Biochemist: The target is an unannotated protein from Actinomycetes, possibly just one domain of it, and the starting design is a 69-residue minibinder.

Target: MMPILNALTDDSPMLILEPTAGQGQSLVKRLEDLENYLKALEYHPKVGICLDTCHVFAAGHDIAKKGGMKETLDLLVEVAGAERIQLIHANDSMDVCGALKDRHQNIGDGFIGVDPFKELLKHPAVKNAPLILETPGMEPEHGKEVALLKGLRG

Starting design: MTLRIVVPSGESAYIPIPDDVEEKRMTVIFPDDGDRYYFVTVRRDADGRLRATVIRSDGRQVPATLLRV

In silico complex, binder last:
Amino acid sequence: MMPILNALTDDSPMLILEPTAGQGQSLVKRLEDLENYLKALEYHPKVGICLDTCHVFAAGHDIAKKGGMKETLDLLVEVAGAERIQLIHANDSMDVCGALKDRHQNIGDGFIGVDPFKELLKHPAVKNAPLILETPGMEPEHGKEVALLKGLRG
Amino acid sequence: MTLRIVVPSGESAYIPIPDDVEEKRMTVIFPDDGDRYYFVTVRRDADGRLRATVIRSDGRQVPATLLRV
């Protein structure tokens, strides 16, 4: 990681870190682990974060419980700062919280459910970030999920 | 690796992609973009280069810029 940062300049694109589901030899899975990584990178201004809702759920952050998504996003803001949150991967999960598996499910059909995505979309740290769906079945499933997400934003 | 995709409106998103990817499909939603969203396919062509095909939610393919980080 440091050799990559030593090559970065003010004109360099953002280096985006994405905490993983925790499979195999993952470098970052829980959001608390991200703090040590950022410290090692000296909190370089060109380091950004992608939050994947399935990954954090798989790693053990219980975003499915009421208030759990807000609590998880508040932790990410505390660890990384809101300005580092550059994009959101909005995915439900085929597996339970803590399963350490990266199997995306369509929004509302998995173990996370719809309500946590409402908390996500209302959170001030992510309101201006692009959302990316990586859920199964591009058309028409993604169109339905986009309509659902936009409706949750209200 | 991280790619950046830029759509004709000028909006852009960073896209983390595995280095060994052959094809990855996703839907990108920008804030405050009305009913609009984009189906994005990133695919490695025969020359080994990554290319993006972007279909807007109205069904039309739009020109898009794919930048490697």

Where is the site?

Structural biologist: It spans the target strand carrying L131, I132 and L133, the helix carrying H142, V146 and K150, and nearby loops. The binder's third strand pairs with that target strand. Every structure and binding outcome here is a prediction, and none is a measurement.

Biochemist: Each step edits the binder and is compared with the baseline, the best design so far. What about T27Y/P31Q?

Structural biologist: T27 pairs backbones with target L133 and hydrogen-bonds to H142, while P31 touches target N128 and A129. The pair underperforms in silico. Y27 keeps the pairing but spreads toward target M138, G143 and V146, and Q31 hydrogen-bonds to target V126, A129 and R153. Tyrosine may fit less well than threonine, though either edit could be responsible.

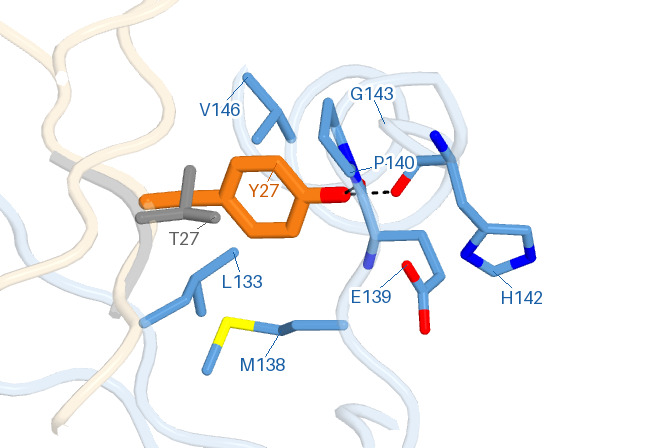
T27Y near target L133, M138 and H142, with the old side chain gray, the new one orange and target residues blue. Each close-up shows one of several predicted models, with close polar atoms joined by dashes; only those that persist from model to model count as bonds in the text.

Biochemist: And T27F/I29A?

Structural biologist: Alongside T27, I29 pairs with target L131 and rests against L131, L133 and V146. This is a predicted loss. Both backbone pairings survive, but F27 cannot hydrogen-bond to target H142, and A29 loses the hydrophobic contacts. Either could explain it.

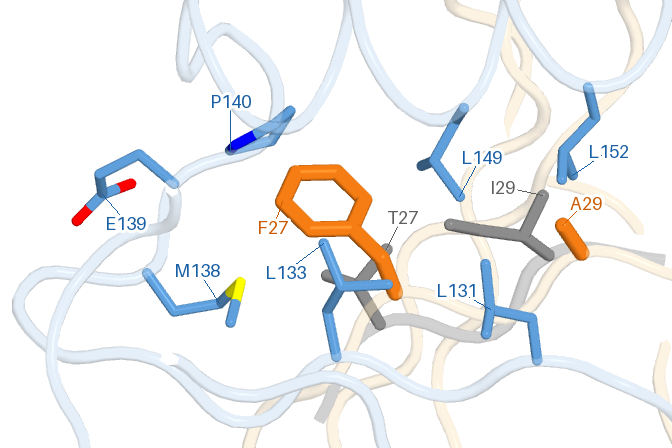
T27F/I29A with target L131, L133 and M138.

Biochemist: What does V6R do?

Structural biologist: V6, in the first strand, has no lasting contact with the target. The edit is predicted to be helpful and joins the baseline. R6 makes no lasting contact either. Binder I15 gains target I132, while binder T2 and Y14 leave target I16, but these shifts offer no clear explanation.

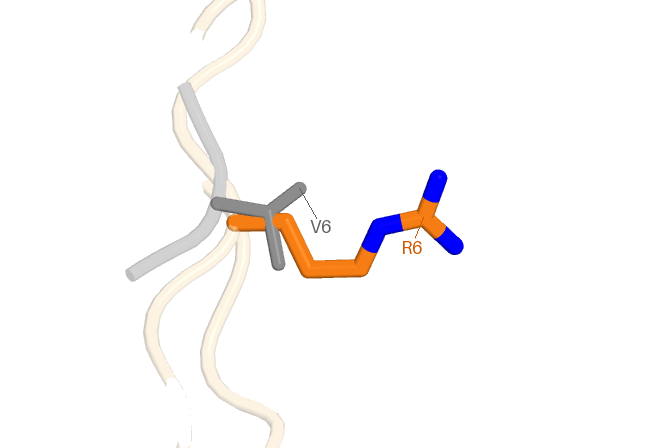
V6R, with no target residue near enough to draw.

Biochemist: How does I29W/Y37H fare?

Structural biologist: I29 touches target L131 and V146. The loop residue Y37 lies against target G143 and V146 and hydrogen-bonds to E139. The modelled interface deteriorates. W29 reaches further, to target L121, L149 and K150, but H37 keeps only V146. Crowding at 29 or reduced coverage at 37 may be the cause.

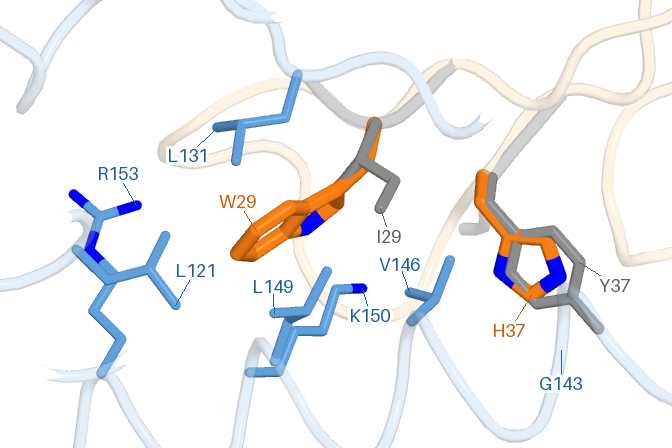
I29W/Y37H with target L121, L131, V146 and K150.

Biochemist: What about R36D/Y37R?

Structural biologist: R36 makes a backbone hydrogen bond to target K150, and Y37 contacts target E139, G143 and V146. The variant is predicted to bind more weakly. R37 keeps those partners, forming a salt bridge with E139, and binder D35 forms another with K150, but D36 loses contact. The new charge pairs may not make up for the lost ring or backbone bond.

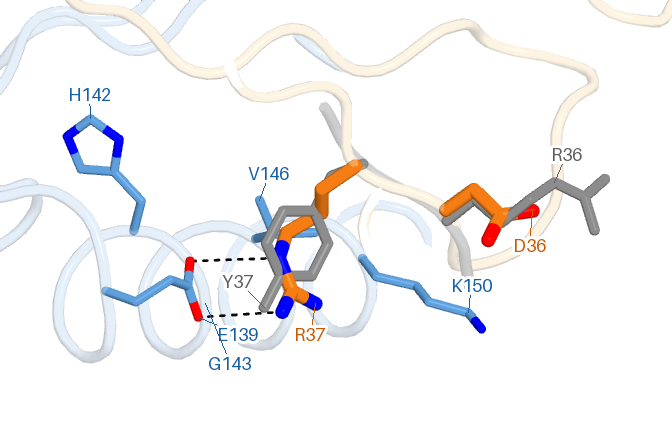
R36D/Y37R with target E139, V146 and K150.

Biochemist: And R25H/F39M?

Structural biologist: Both residues lean on target M138, and F39 also touches E139. The pair is predicted to be harmless, with no gain, so the baseline stays. H25 and M39 keep the same partners, suggesting that this patch accepts different shapes.

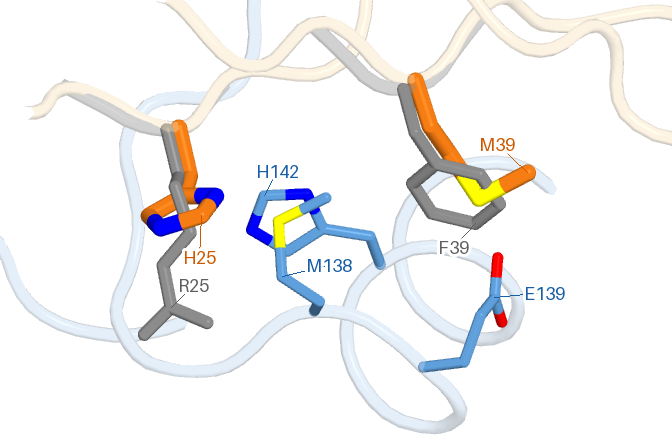
R25H/F39M with target M138, E139 and H142.

Biochemist: What happens with T27W alone?

Structural biologist: T27 has its pairing with target L133 and its bond to H142. The edit is predicted to be harmful. W27 keeps the pairing but leaves H142 for target M138, P140, G143 and V146, while binder R36 and Y37 lose their hydrogen bonds to the target. A large ring here probably sacrifices threonine's polar fit and disturbs its neighbours.

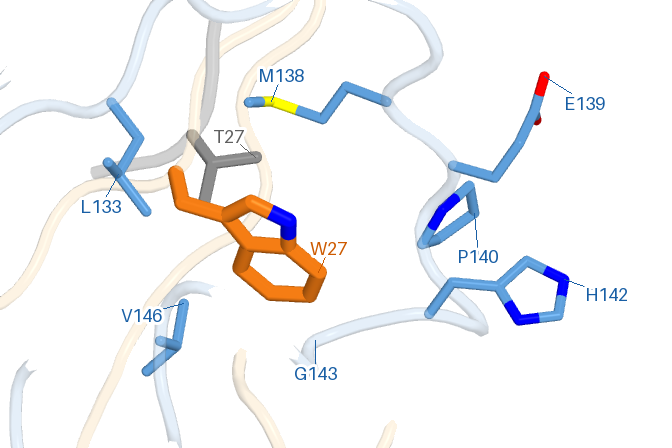
T27W with target L133, M138, H142 and V146.

Biochemist: And Y37I?

Structural biologist: Y37 covers target G143 and V146 and bonds to E139. The result is a large predicted loss. I37 touches only V146, and binder R36 loses its bond to target K150. Glycine leaves a flat spot on a helix, which a tyrosine ring probably covers better than a short, branched side chain.

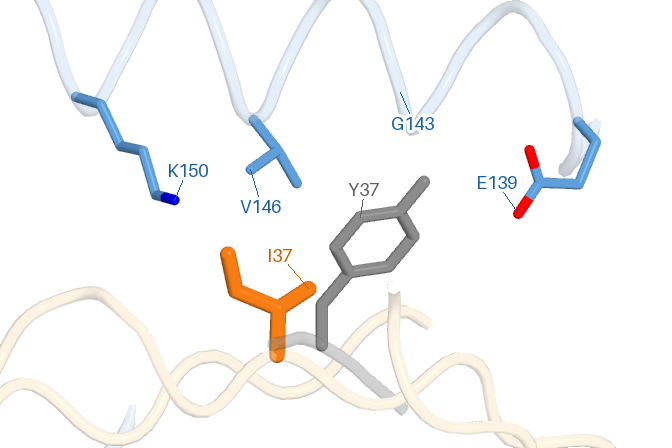
Y37I with target E139, G143 and V146.

Biochemist: How about M26Q?

Structural biologist: M26, in the pairing strand, rests on target I132. Predicted binding is essentially unchanged, and the edit is not kept. Q26 touches I132 too, so a polar side chain of similar length seems to suffice.

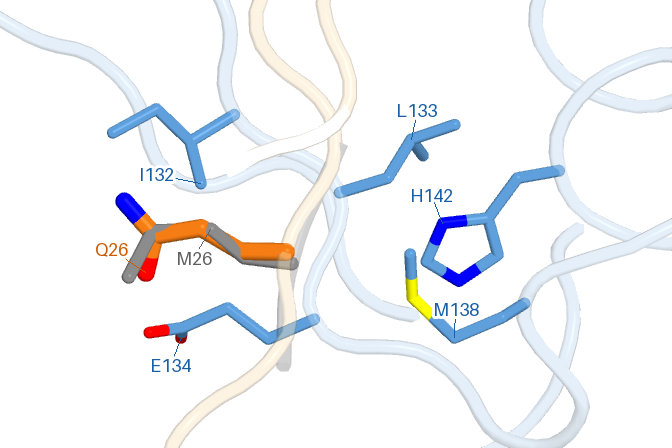
M26Q with target I132, L133 and E134.

Biochemist: What comes of Y14D/R60E?

Structural biologist: Y14, in the second strand, touches target P13, while R60 sits in a loop without a regular target partner. The pair outperforms in silico and is carried forward. D14 keeps P13, and E60 remains unengaged. Binder R4 gains a bond to the backbone of target D11, and binder V69 meets P13. Better seating against this loop might help, but the edits cannot be credited separately.

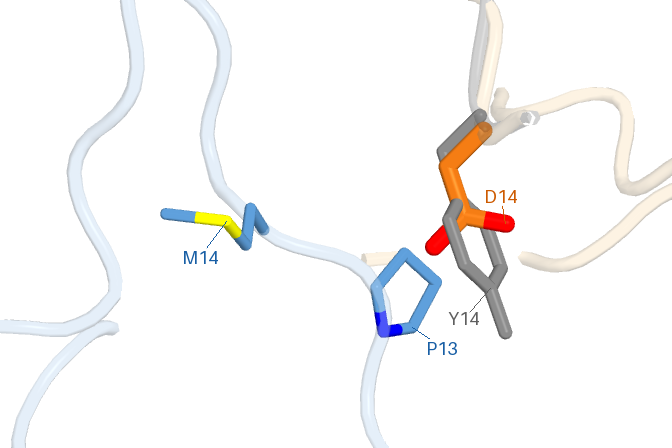
Y14D with target P13 and M14.

Biochemist: And R4A/G34S?

Structural biologist: R4 has that bond to target D11, and G34 makes a backbone bond to target K150. In silico it is a draw, so the baseline stands. A4 trades D11 for target P13, and S34 keeps the K150 bond. Binder D32 gains a salt bridge to K150 as R36 loses its bond there, so the changes may cancel.

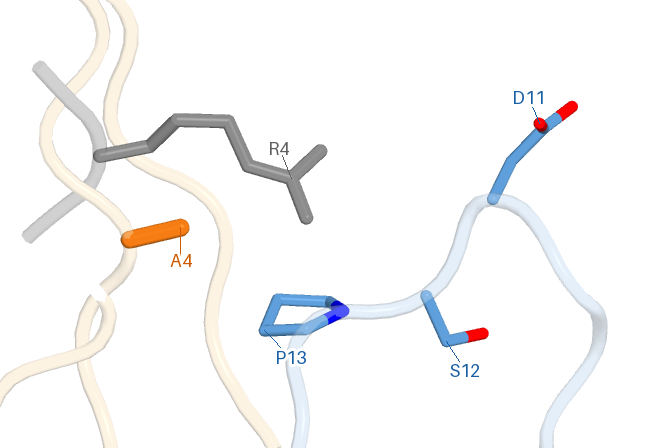
R4A with target D11, S12 and P13.

Biochemist: What about T27A/P31L?

Structural biologist: T27 contacts target L133 and H142, and P31 touches only target N128. This variant underperforms in silico. A27 keeps both partners but loses the H142 hydrogen bond, while L31 reaches target L121, L131 and R153. The missing hydroxyl may outweigh the added packing, although neither edit is isolated.

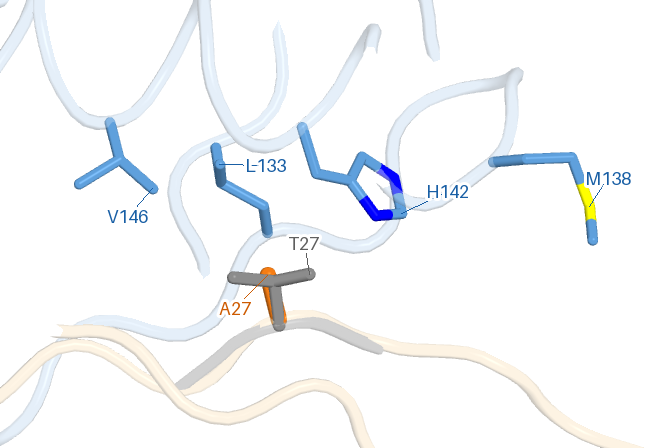
T27A with target L133, H142 and V146.

Biochemist: And G34Q?

Structural biologist: G34 meets target K150 through its backbone. The edit is predicted to be harmless but no better, and is left out. Q34 contacts and hydrogen-bonds to target R153 instead, while binder D35 gains a salt bridge to K150 and R36 loses its bond. This loop seems able to exchange polar partners.

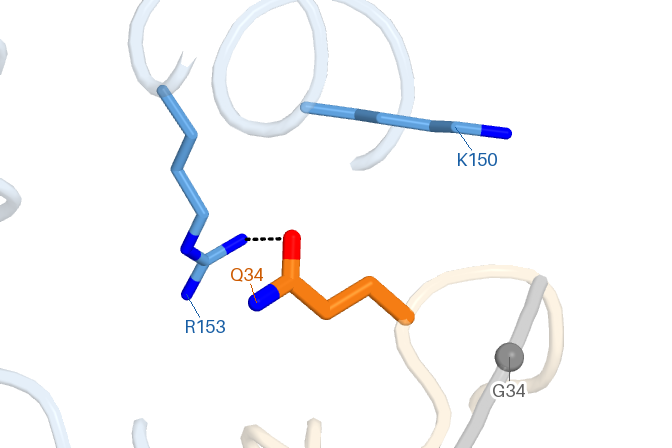
G34Q with target K150 and R153, the old binder laid onto the new pose.

Biochemist: What does P31W do?

Structural biologist: P31, just past the pairing strand, touches target N128. The modelled interface improves, and the edit enters the baseline. W31 keeps N128, adds target L121, L131, K150 and R153, and hydrogen-bonds to the backbone of A129. Its broad ring probably fills space among the leucines and the long stems of the basic residues, which proline cannot reach.

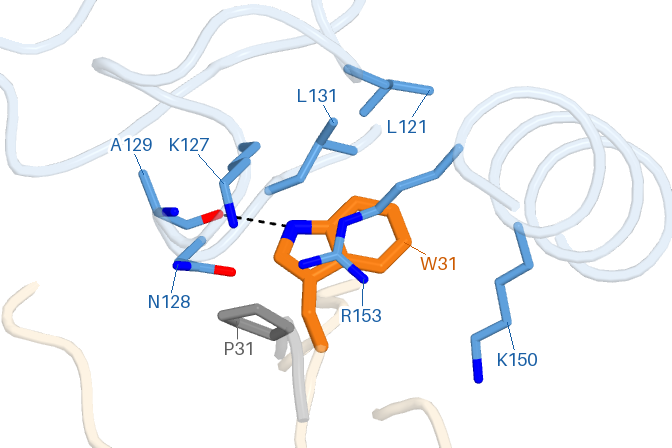
P31W with target L121, A129, L131, K150 and R153.

Biochemist: How does K24E/W31P compare?

Structural biologist: K24 forms a salt bridge with target E134, and W31 has the contacts just described. The design is predicted to bind more weakly. E24 puts a negative charge beside E134, and P31 touches only target N128 and A129. Losing tryptophan probably hurts, given the previous step, and repulsion may add to that.

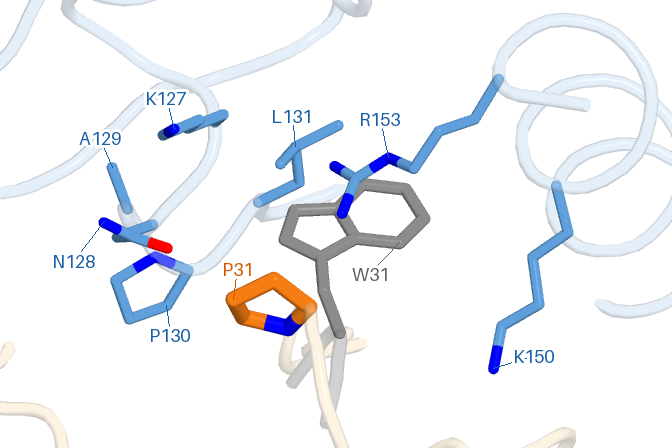
W31P with target N128, A129 and L131.

Biochemist: And R6P?

Structural biologist: R6 has no persistent partner on the target. The edit is a predicted loss. P6 has none either, but binder A13, I15 and V69 lose target P130, L87 and L15, respectively. Proline lacks a backbone NH and may distort the first strand, shifting its neighbours.

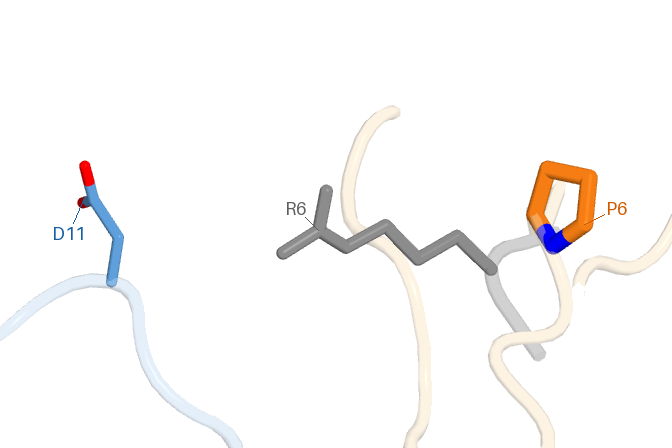
R6P with target D11.

Biochemist: What about T2V/Y37T?

Structural biologist: T2 touches target P13, and Y37 lies on target G143 and V146. The modelled interface deteriorates. V2 keeps P13, but T37 retains only V146, and binder G34 and R36 lose their bonds to target K150. The resemblance to Y37I makes position 37 the likelier cause.

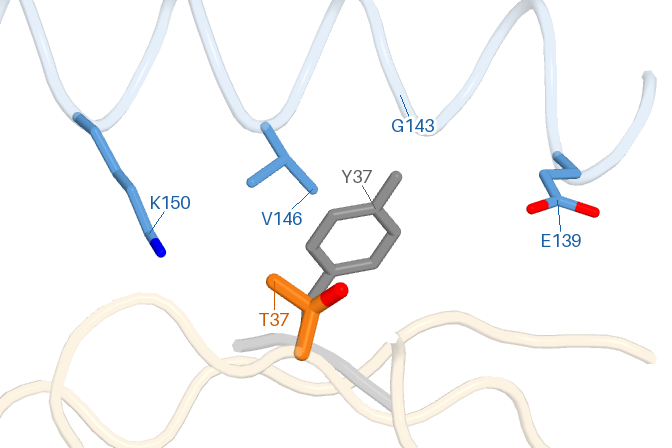
Y37T with target G143, V146 and K150.

Biochemist: And R68Q?

Structural biologist: R68, near the binder's C terminus, makes no consistent target contact. The prediction hardly moves, and the edit is not kept. Q68 is also unengaged, and binder V69 loses target L15, apparently at little cost.

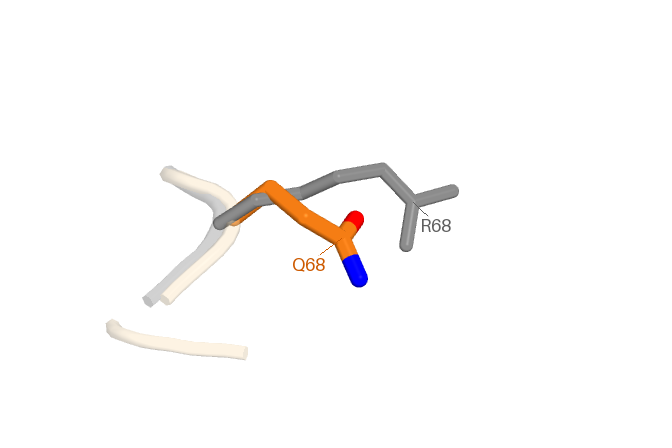
R68Q, with no target residue near enough to draw.

Biochemist: Which design is best overall?

Structural biologist: The one carrying V6R/Y14D/P31W/R60E. It is predicted to bind far more tightly than the start, with a confidently modelled interface.

Final design: MTLRIRVPSGESADIPIPDDVEEKRMTVIFWDDGDRYYFVTVRRDADGRLRATVIRSDGEQVPATLLRV

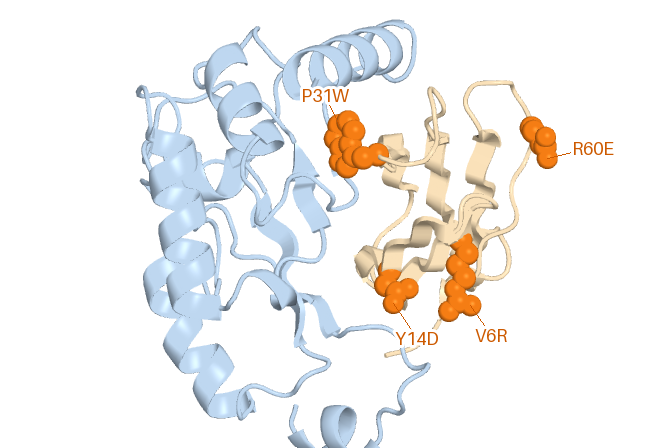
The final complex, with the target pale blue, the binder pale orange and side chains that differ from the start as orange spheres.

Biochemist: So what does this target want from a binder?

Structural biologist: The predictions favor a strand whose positions 27 and 29 pair with target L133 and L131. They favor threonine at 27 to bond with target H142, tryptophan at 31 to reach target L121 and L131, and tyrosine at 37 to cover target G143 and V146. Isoleucine at 29 and lysine at 24, opposite target E134, look worth keeping, though they were only changed alongside other edits. Arginine at 6 and the D14/E60 pair are favored for less clear reasons, and binder positions 4, 25, 26, 34, 39 and 68 tolerate the substitutions tried. The predictions argue against large rings at 27, short branched side chains at 37, proline at 6 and probably a negative charge facing target E134.